Designing a minibinder for a MerR family regulator

The target is a MerR family transcriptional regulator from Rhodobacterales, or possibly one domain of it. Its binding site is a largely helical surface, with a hydrophobic patch bordered by charged side chains and a loop near the N terminus.

Target sequence: MTDDKTRVRLSFKEMCARFEVTPRTLRYYEYIELLRPEKEGRARWYGPRELARMTLILRGRRFGFSLEEIRQWLLIYEKEGTEAQMRRWLELADRQIIALEQQKRNLEDTIAELRRLRDETATTLPGTTLPGRD

Starting binder, 90 residues: DPLSFSVPFFILQFEMFKEKLSAYQAVKKGGGSGDEKRALEIMRELEKELQKAMKAELKGDDDDDDNSKSERKIRKLFKKLEKILDKLLQ

At the start, binder helix 1 lays P8, F9, I11 and L12 across the target patch around A52, L56 and Y77. Binder helix 2 reaches target V8, R18 and L51. Every structure and outcome here is a computer's prediction, and none is a laboratory measurement. Each candidate is made from, and compared with, the incumbent, the best design so far.

Candidate 1. Is there any binding penalty from E15S, in helix 1? Result: Yes, a penalty is predicted. Binder E15 lies against target R49, and with serine the binder has no reliable placement. Glutamate offers length and a negative charge beside that arginine, so losing either could explain the setback.

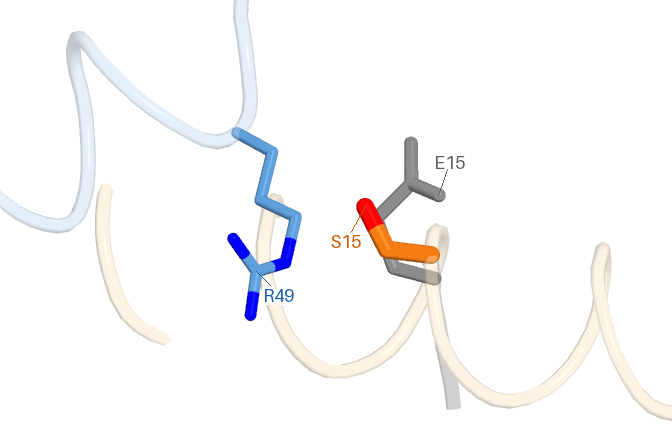
E15S is shown near target R49, with the old side chain gray, the new one orange and the target residue blue. Only one of the repeated predictions is pictured each time, with dashes for its possible hydrogen bonds; the text follows the consensus of the predictions, so the two can differ.

Candidate 2. Does the binder hold the target better with L58S, in helix 2? Result: No, predicted binding is worse. Binder L58 rests on target R18, while the serine variant cannot be positioned with confidence. Arginine has a hydrocarbon stem that leucine can cover, and a small polar side chain is probably a poor substitute.

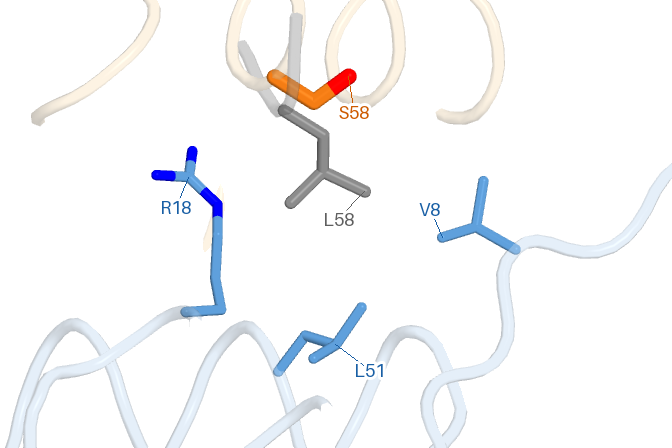
L58S is laid onto the earlier design's pose, with target V8, R18 and L51.

Candidate 3. For binding, is L12W in helix 1 an upgrade or a downgrade? Result: A predicted downgrade. Binder L12 nestles among target A52, R53 and Y77; with tryptophan, the arrangement of the complex becomes uncertain. Both side chains are hydrophobic, which suggests that the trouble is the size or shape of the rigid rings.

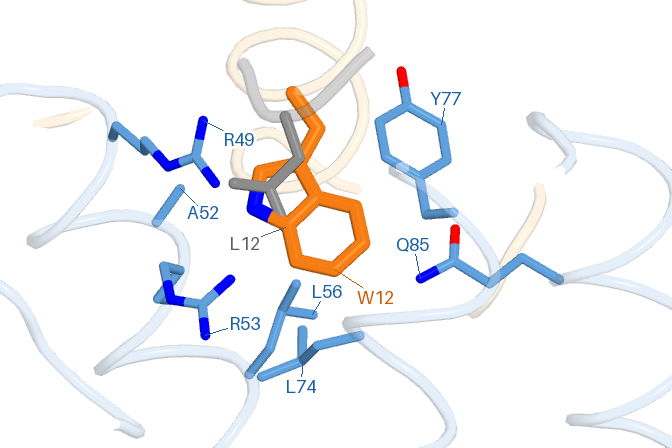
L12W appears among target residues including A52, R53, L56 and Y77.

Candidate 4. Does S6K, early in helix 1, carry a binding penalty? Result: Yes, the prediction shows one. Binder S6 makes a hydrogen bond to target R59, and no dependable pose emerges with lysine. A likely cause is the exchange of a compact hydrogen bonding group for a long, positive side chain beside a positive arginine.

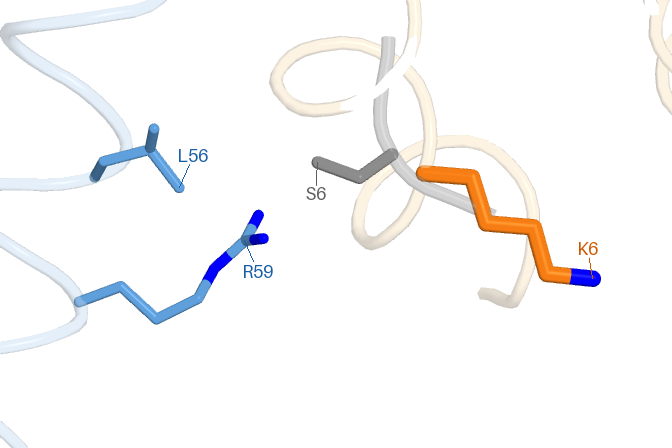
S6K is shown with target L56 and R59.

Candidate 5. Is binding any better with E57R, in helix 2? Result: No, it is predicted to be about the same. Binder residue 57 only grazes target R18, whether it is glutamate or arginine. Even a charge reversal seems to matter little at the fringe of the interface. The starting design remains the incumbent.

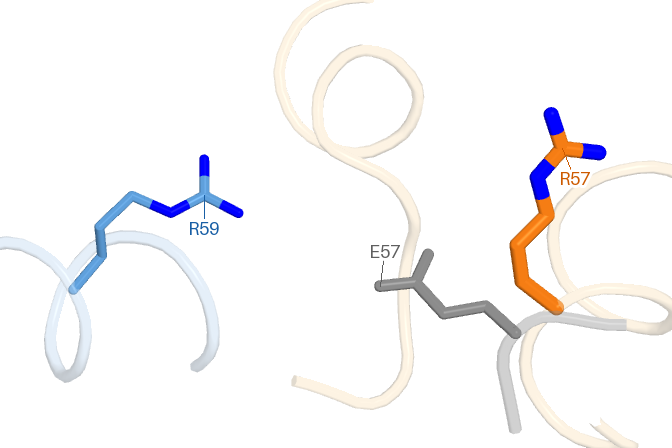
E57R is shown with target R59.

Candidate 6. Is pairing M16E in helix 1 with L58F in helix 2 an upgrade or a downgrade? Result: Neither; predicted binding moves sideways. Binder residue 16 skims target Y77 and E78 before and after, while F58 only brushes target R18, where leucine sits snugly. The binder shifts, bringing its F5 onto target R59, F9 onto target Q85 and L12 onto target R49. In exchange, binder F9 leaves target Y77, and binder M54 leaves target V8 and L51. Gains and losses may cancel, and neither mutation is kept.

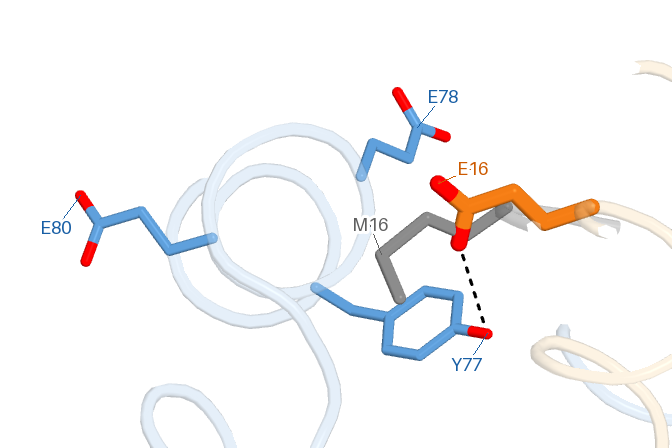
M16E is shown with target Y77, E78 and E80.

Candidate 7. Any binding penalty from P8N together with L12Y, both in helix 1? Result: Yes, a computed penalty. In the incumbent, P8 covers target A52, T55 and L56, and L12 meets target A52, R53 and Y77. The variant finds no trustworthy placement. Asparagine brings a polar amide to a largely nonpolar patch and tyrosine adds bulk, so either mutation could be responsible.

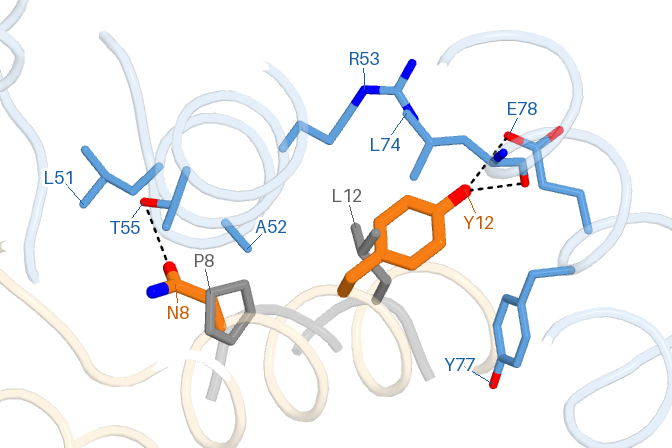
P8N and L12Y appear with target residues including A52, R53, T55 and Y77.

Candidate 8. Does the binder do better with L12H? Result: No, it is expected to bind worse. The fit of binder L12 against target A52, R53 and Y77 again gives way to an uncertain pose. Histidine is much smaller than tryptophan, so bulk alone is an unlikely explanation. Every replacement tried here has a flat ring with a polar group, suggesting that this spot prefers leucine's branched hydrocarbon.

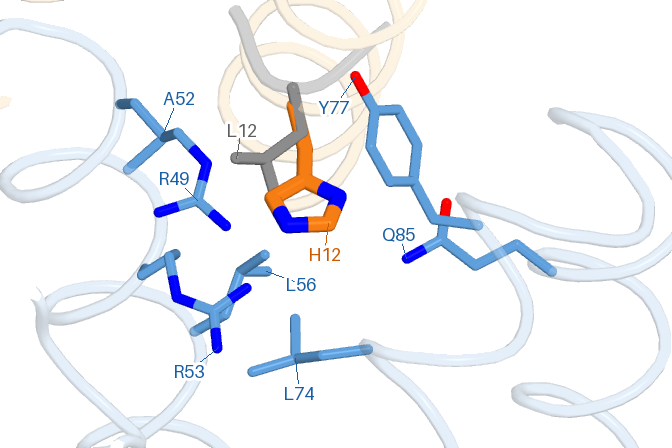
L12H appears among target residues including A52, R53, L56 and Y77.

Candidate 9. Is Q13E, in helix 1, a step up or a step down for binding? Result: Neither, by prediction. Binder Q13 leans on target Y77; the similarly shaped glutamate keeps that contact and adds a backbone hydrogen bond to the same residue. An extra bond need not pay, perhaps because polar groups must give up water to form it. The mutation is left behind.

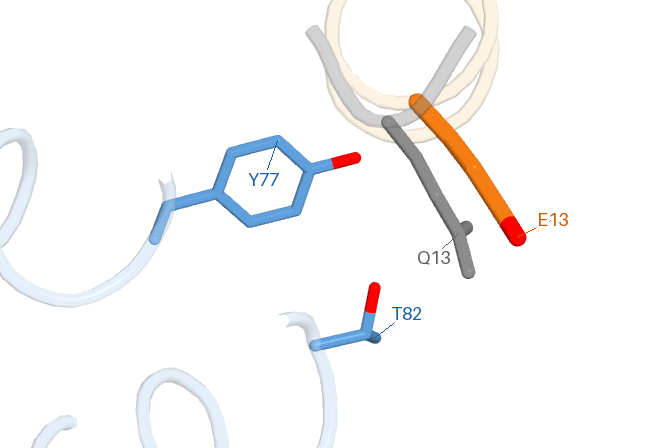
Q13E is shown with target Y77 and T82.

Candidate 10. Does E47D, in helix 2, cost any binding? Result: No, it brings a predicted bonus. Binder E47 has no consistent partner on the target, whereas D47 forms a salt bridge with R7 in the target's N-terminal loop. The charge is unchanged, so the shorter side chain presumably holds it in a more useful place. Although binder Q13 loses its contact with target Y77, this candidate becomes the incumbent.

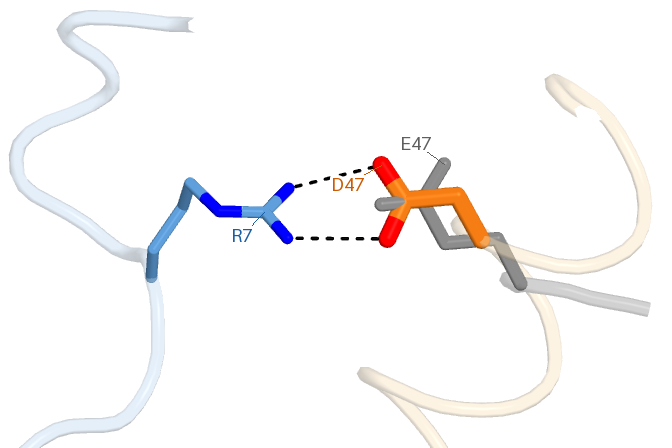
E47D is shown with target R7.

Candidate 11. Is the target bound better with Q51N, in helix 2? Result: No, modelled binding is about the same. Like glutamine, binder N51 lies against target R7 and hydrogen bonds to the backbone of target V8. This mutation removes a methylene group just as E47D does, but here the amide apparently works at either length. The incumbent keeps Q51.

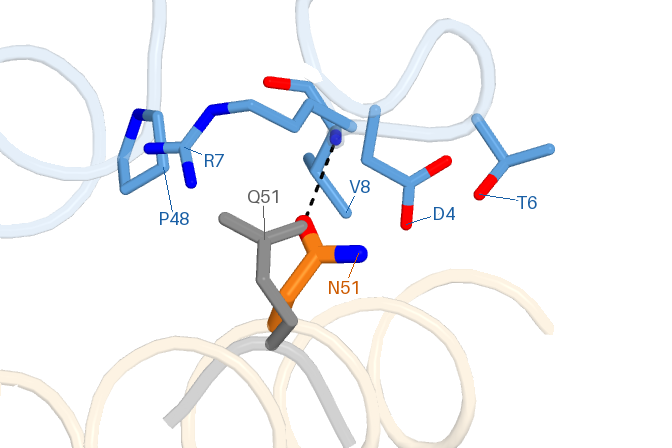
Q51N appears with target residues including T6, R7 and V8.

Candidate 12. Is M16E, now without L58F, an upgrade or a downgrade? Result: Neither; the prediction is a sideways move. In this incumbent, binder M16 rests against target E78, whereas glutamate only skims target Y77, G81 and T82. Binder E15 loses target R49, but binder F5 gains target R59 and binder E57 makes a backbone hydrogen bond with target R18. The trade seems even, and M16 stays.

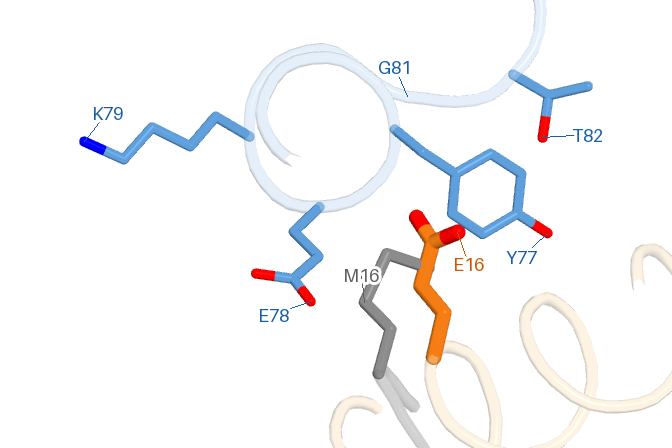
M16E appears with target residues including Y77, E78, G81 and T82.

Candidate 13. Any binding penalty from P2V, in the binder's N-terminal loop? Result: None; predicted binding improves. Binder P2 makes no lasting contact, but valine settles against target R18 and F19, and neighboring binder D1 gains a salt bridge with target R62. Valine's branched hydrocarbon may anchor the loop, and removing proline's ring may let the backbone adjust. P2V joins E47D in the incumbent.

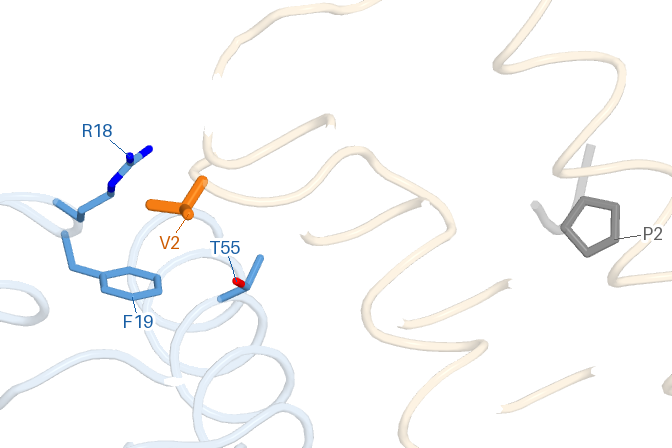
P2V is shown with target R18, F19 and T55, with the old binder laid onto the new pose.

Candidate 14. Does the binder bind better with L3Y, in the same loop? Result: No, predicted binding is far worse. Binder L3, which touches target W89 in the starting design, now sits on target L51 and T55. Tyrosine finds no stable contact. Binder D1 also loses its salt bridges to target R59 and R62, and binder V2 loses target F19. New contacts from binder F5 to target R59 and binder M54 to target L51 do not compensate. The larger ring probably fits poorly and dislodges the loop.

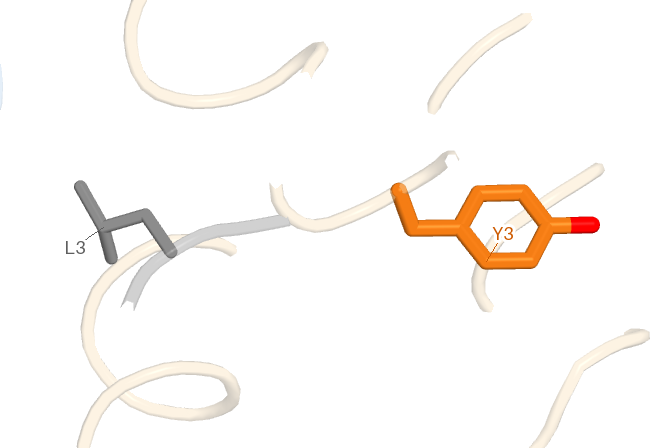
L3Y is shown with the old binder laid onto the new pose and no target residue near enough to draw.

Candidate 15. For binding, is M54W in helix 2 an upgrade or a downgrade? Result: A large predicted downgrade. The incumbent's M54 fits against target V8 and P48, while tryptophan meets target L51 instead. Again binder D1 loses target R59 and R62, and binder V2 loses target F19. Since binder L3 also uses target L51, the bulky rings may be crowding the binder's N-terminal loop, far away in sequence but close in space.

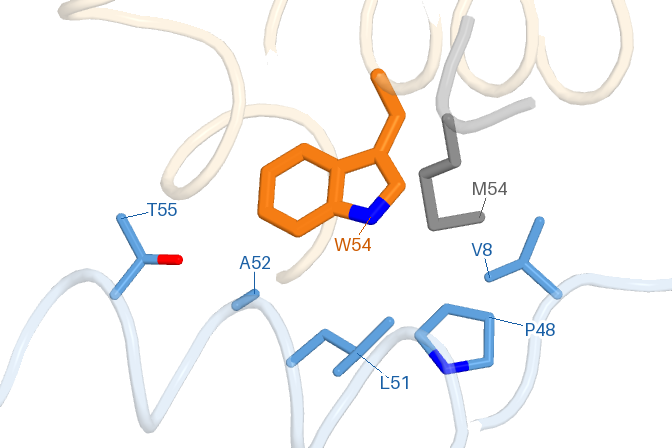
M54W appears with target residues including V8, P48 and L51.

Candidate 16. Is there a binding penalty from L3T in the loop combined with M16K in helix 1? Result: Yes, a heavy one is predicted. Binder T3 gives up leucine's hold on target L51 and T55. Binder K16 keeps methionine's contact with target E78 and adds a hydrogen bond to the backbone of target E80. Binder M54 gains target L51, but the links from binder D1 to target R59 and R62, and from binder V2 to target F19, disappear. The resemblance to L3Y points toward the loss of leucine, though this pair cannot separate the two mutations.

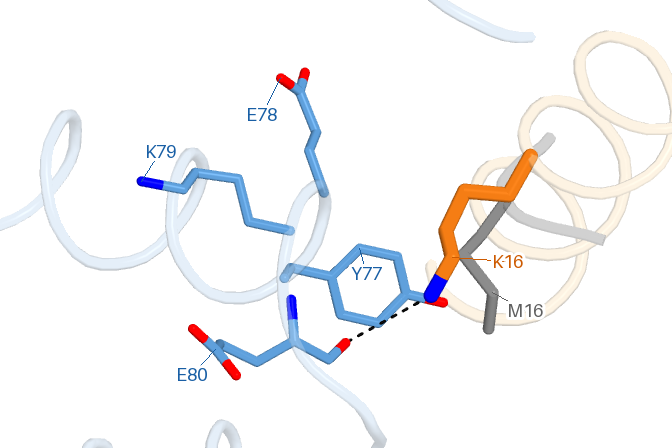
M16K is shown with target Y77, E78, K79 and E80.

Candidate 17. Is binding better with P8A in helix 1 plus M54I in helix 2? Result: Yes, it is predicted to be better. Each keeps its predecessor's partners: binder A8 covers target A52, T55 and L56, and binder I54 meets target V8 and P48. Nearby, binder F5 and L12 gain contact with target L56. F5 also trades a backbone hydrogen bond to target R59 for packing against it, while binder D1 loses its salt bridge to target R62. Alanine suits a helix and isoleucine is less flexible than methionine, so the hydrophobic face may seat more closely, but neither mutation can be credited alone. Both enter the incumbent.

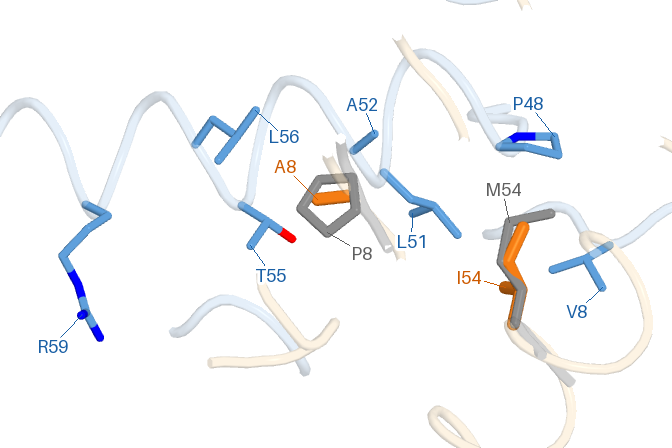
P8A and M54I appear with target residues including V8, P48, A52, T55 and L56.

The best design overall is candidate 17, carrying P2V, P8A, E47D and M54I. It is predicted to bind far better than the start, and its interface is modelled with confidence.

Final sequence: DVLSFSVAFFILQFEMFKEKLSAYQAVKKGGGSGDEKRALEIMRELDKELQKAIKAELKGDDDDDDNSKSERKIRKLFKKLEKILDKLLQ

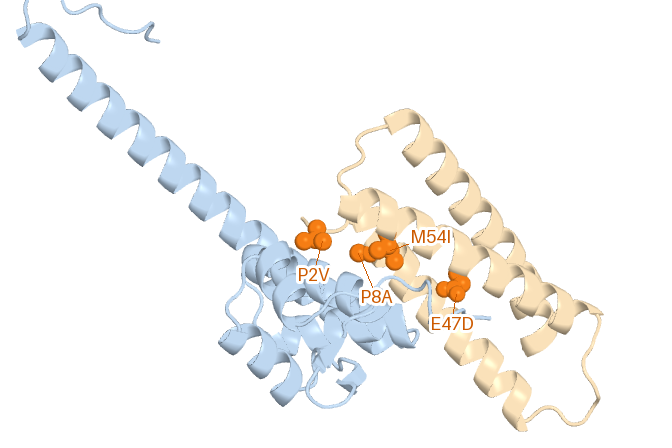
The whole final complex is shown with the target pale blue, the binder pale orange and the side chains that differ from the start as orange spheres.

So what does this target want from a binder? At the center, the predictions favor a closely fitted hydrophobic face on helix 1. Binder F5, A8, F9, I11 and L12 together cover target P48, A52, T55, L56 and Y77, with a small nonpolar residue at position 8 and leucine at 12. Around that face, they favor moderately sized hydrophobic side chains: binder V2 on target R18 and F19, binder L3 on target L51 and T55, binder I54 on target V8 and P48, and binder L58 on target R18.

At the rim, the favored design answers the target's arginines with acids, placing binder D1, E15 and D47 at target R59, R49 and R7, respectively. Binder K20 pairs with target E80, and an amide at binder position 51 bonds to the backbone of target V8.

The predictions argue against aromatic rings at binder positions 3, 12 and 54, lysine at 6, and serine at 15 or 58. They also warn against changes that loosen the binder's N-terminal loop, since lost contacts there accompany each of the largest predicted drops in binding.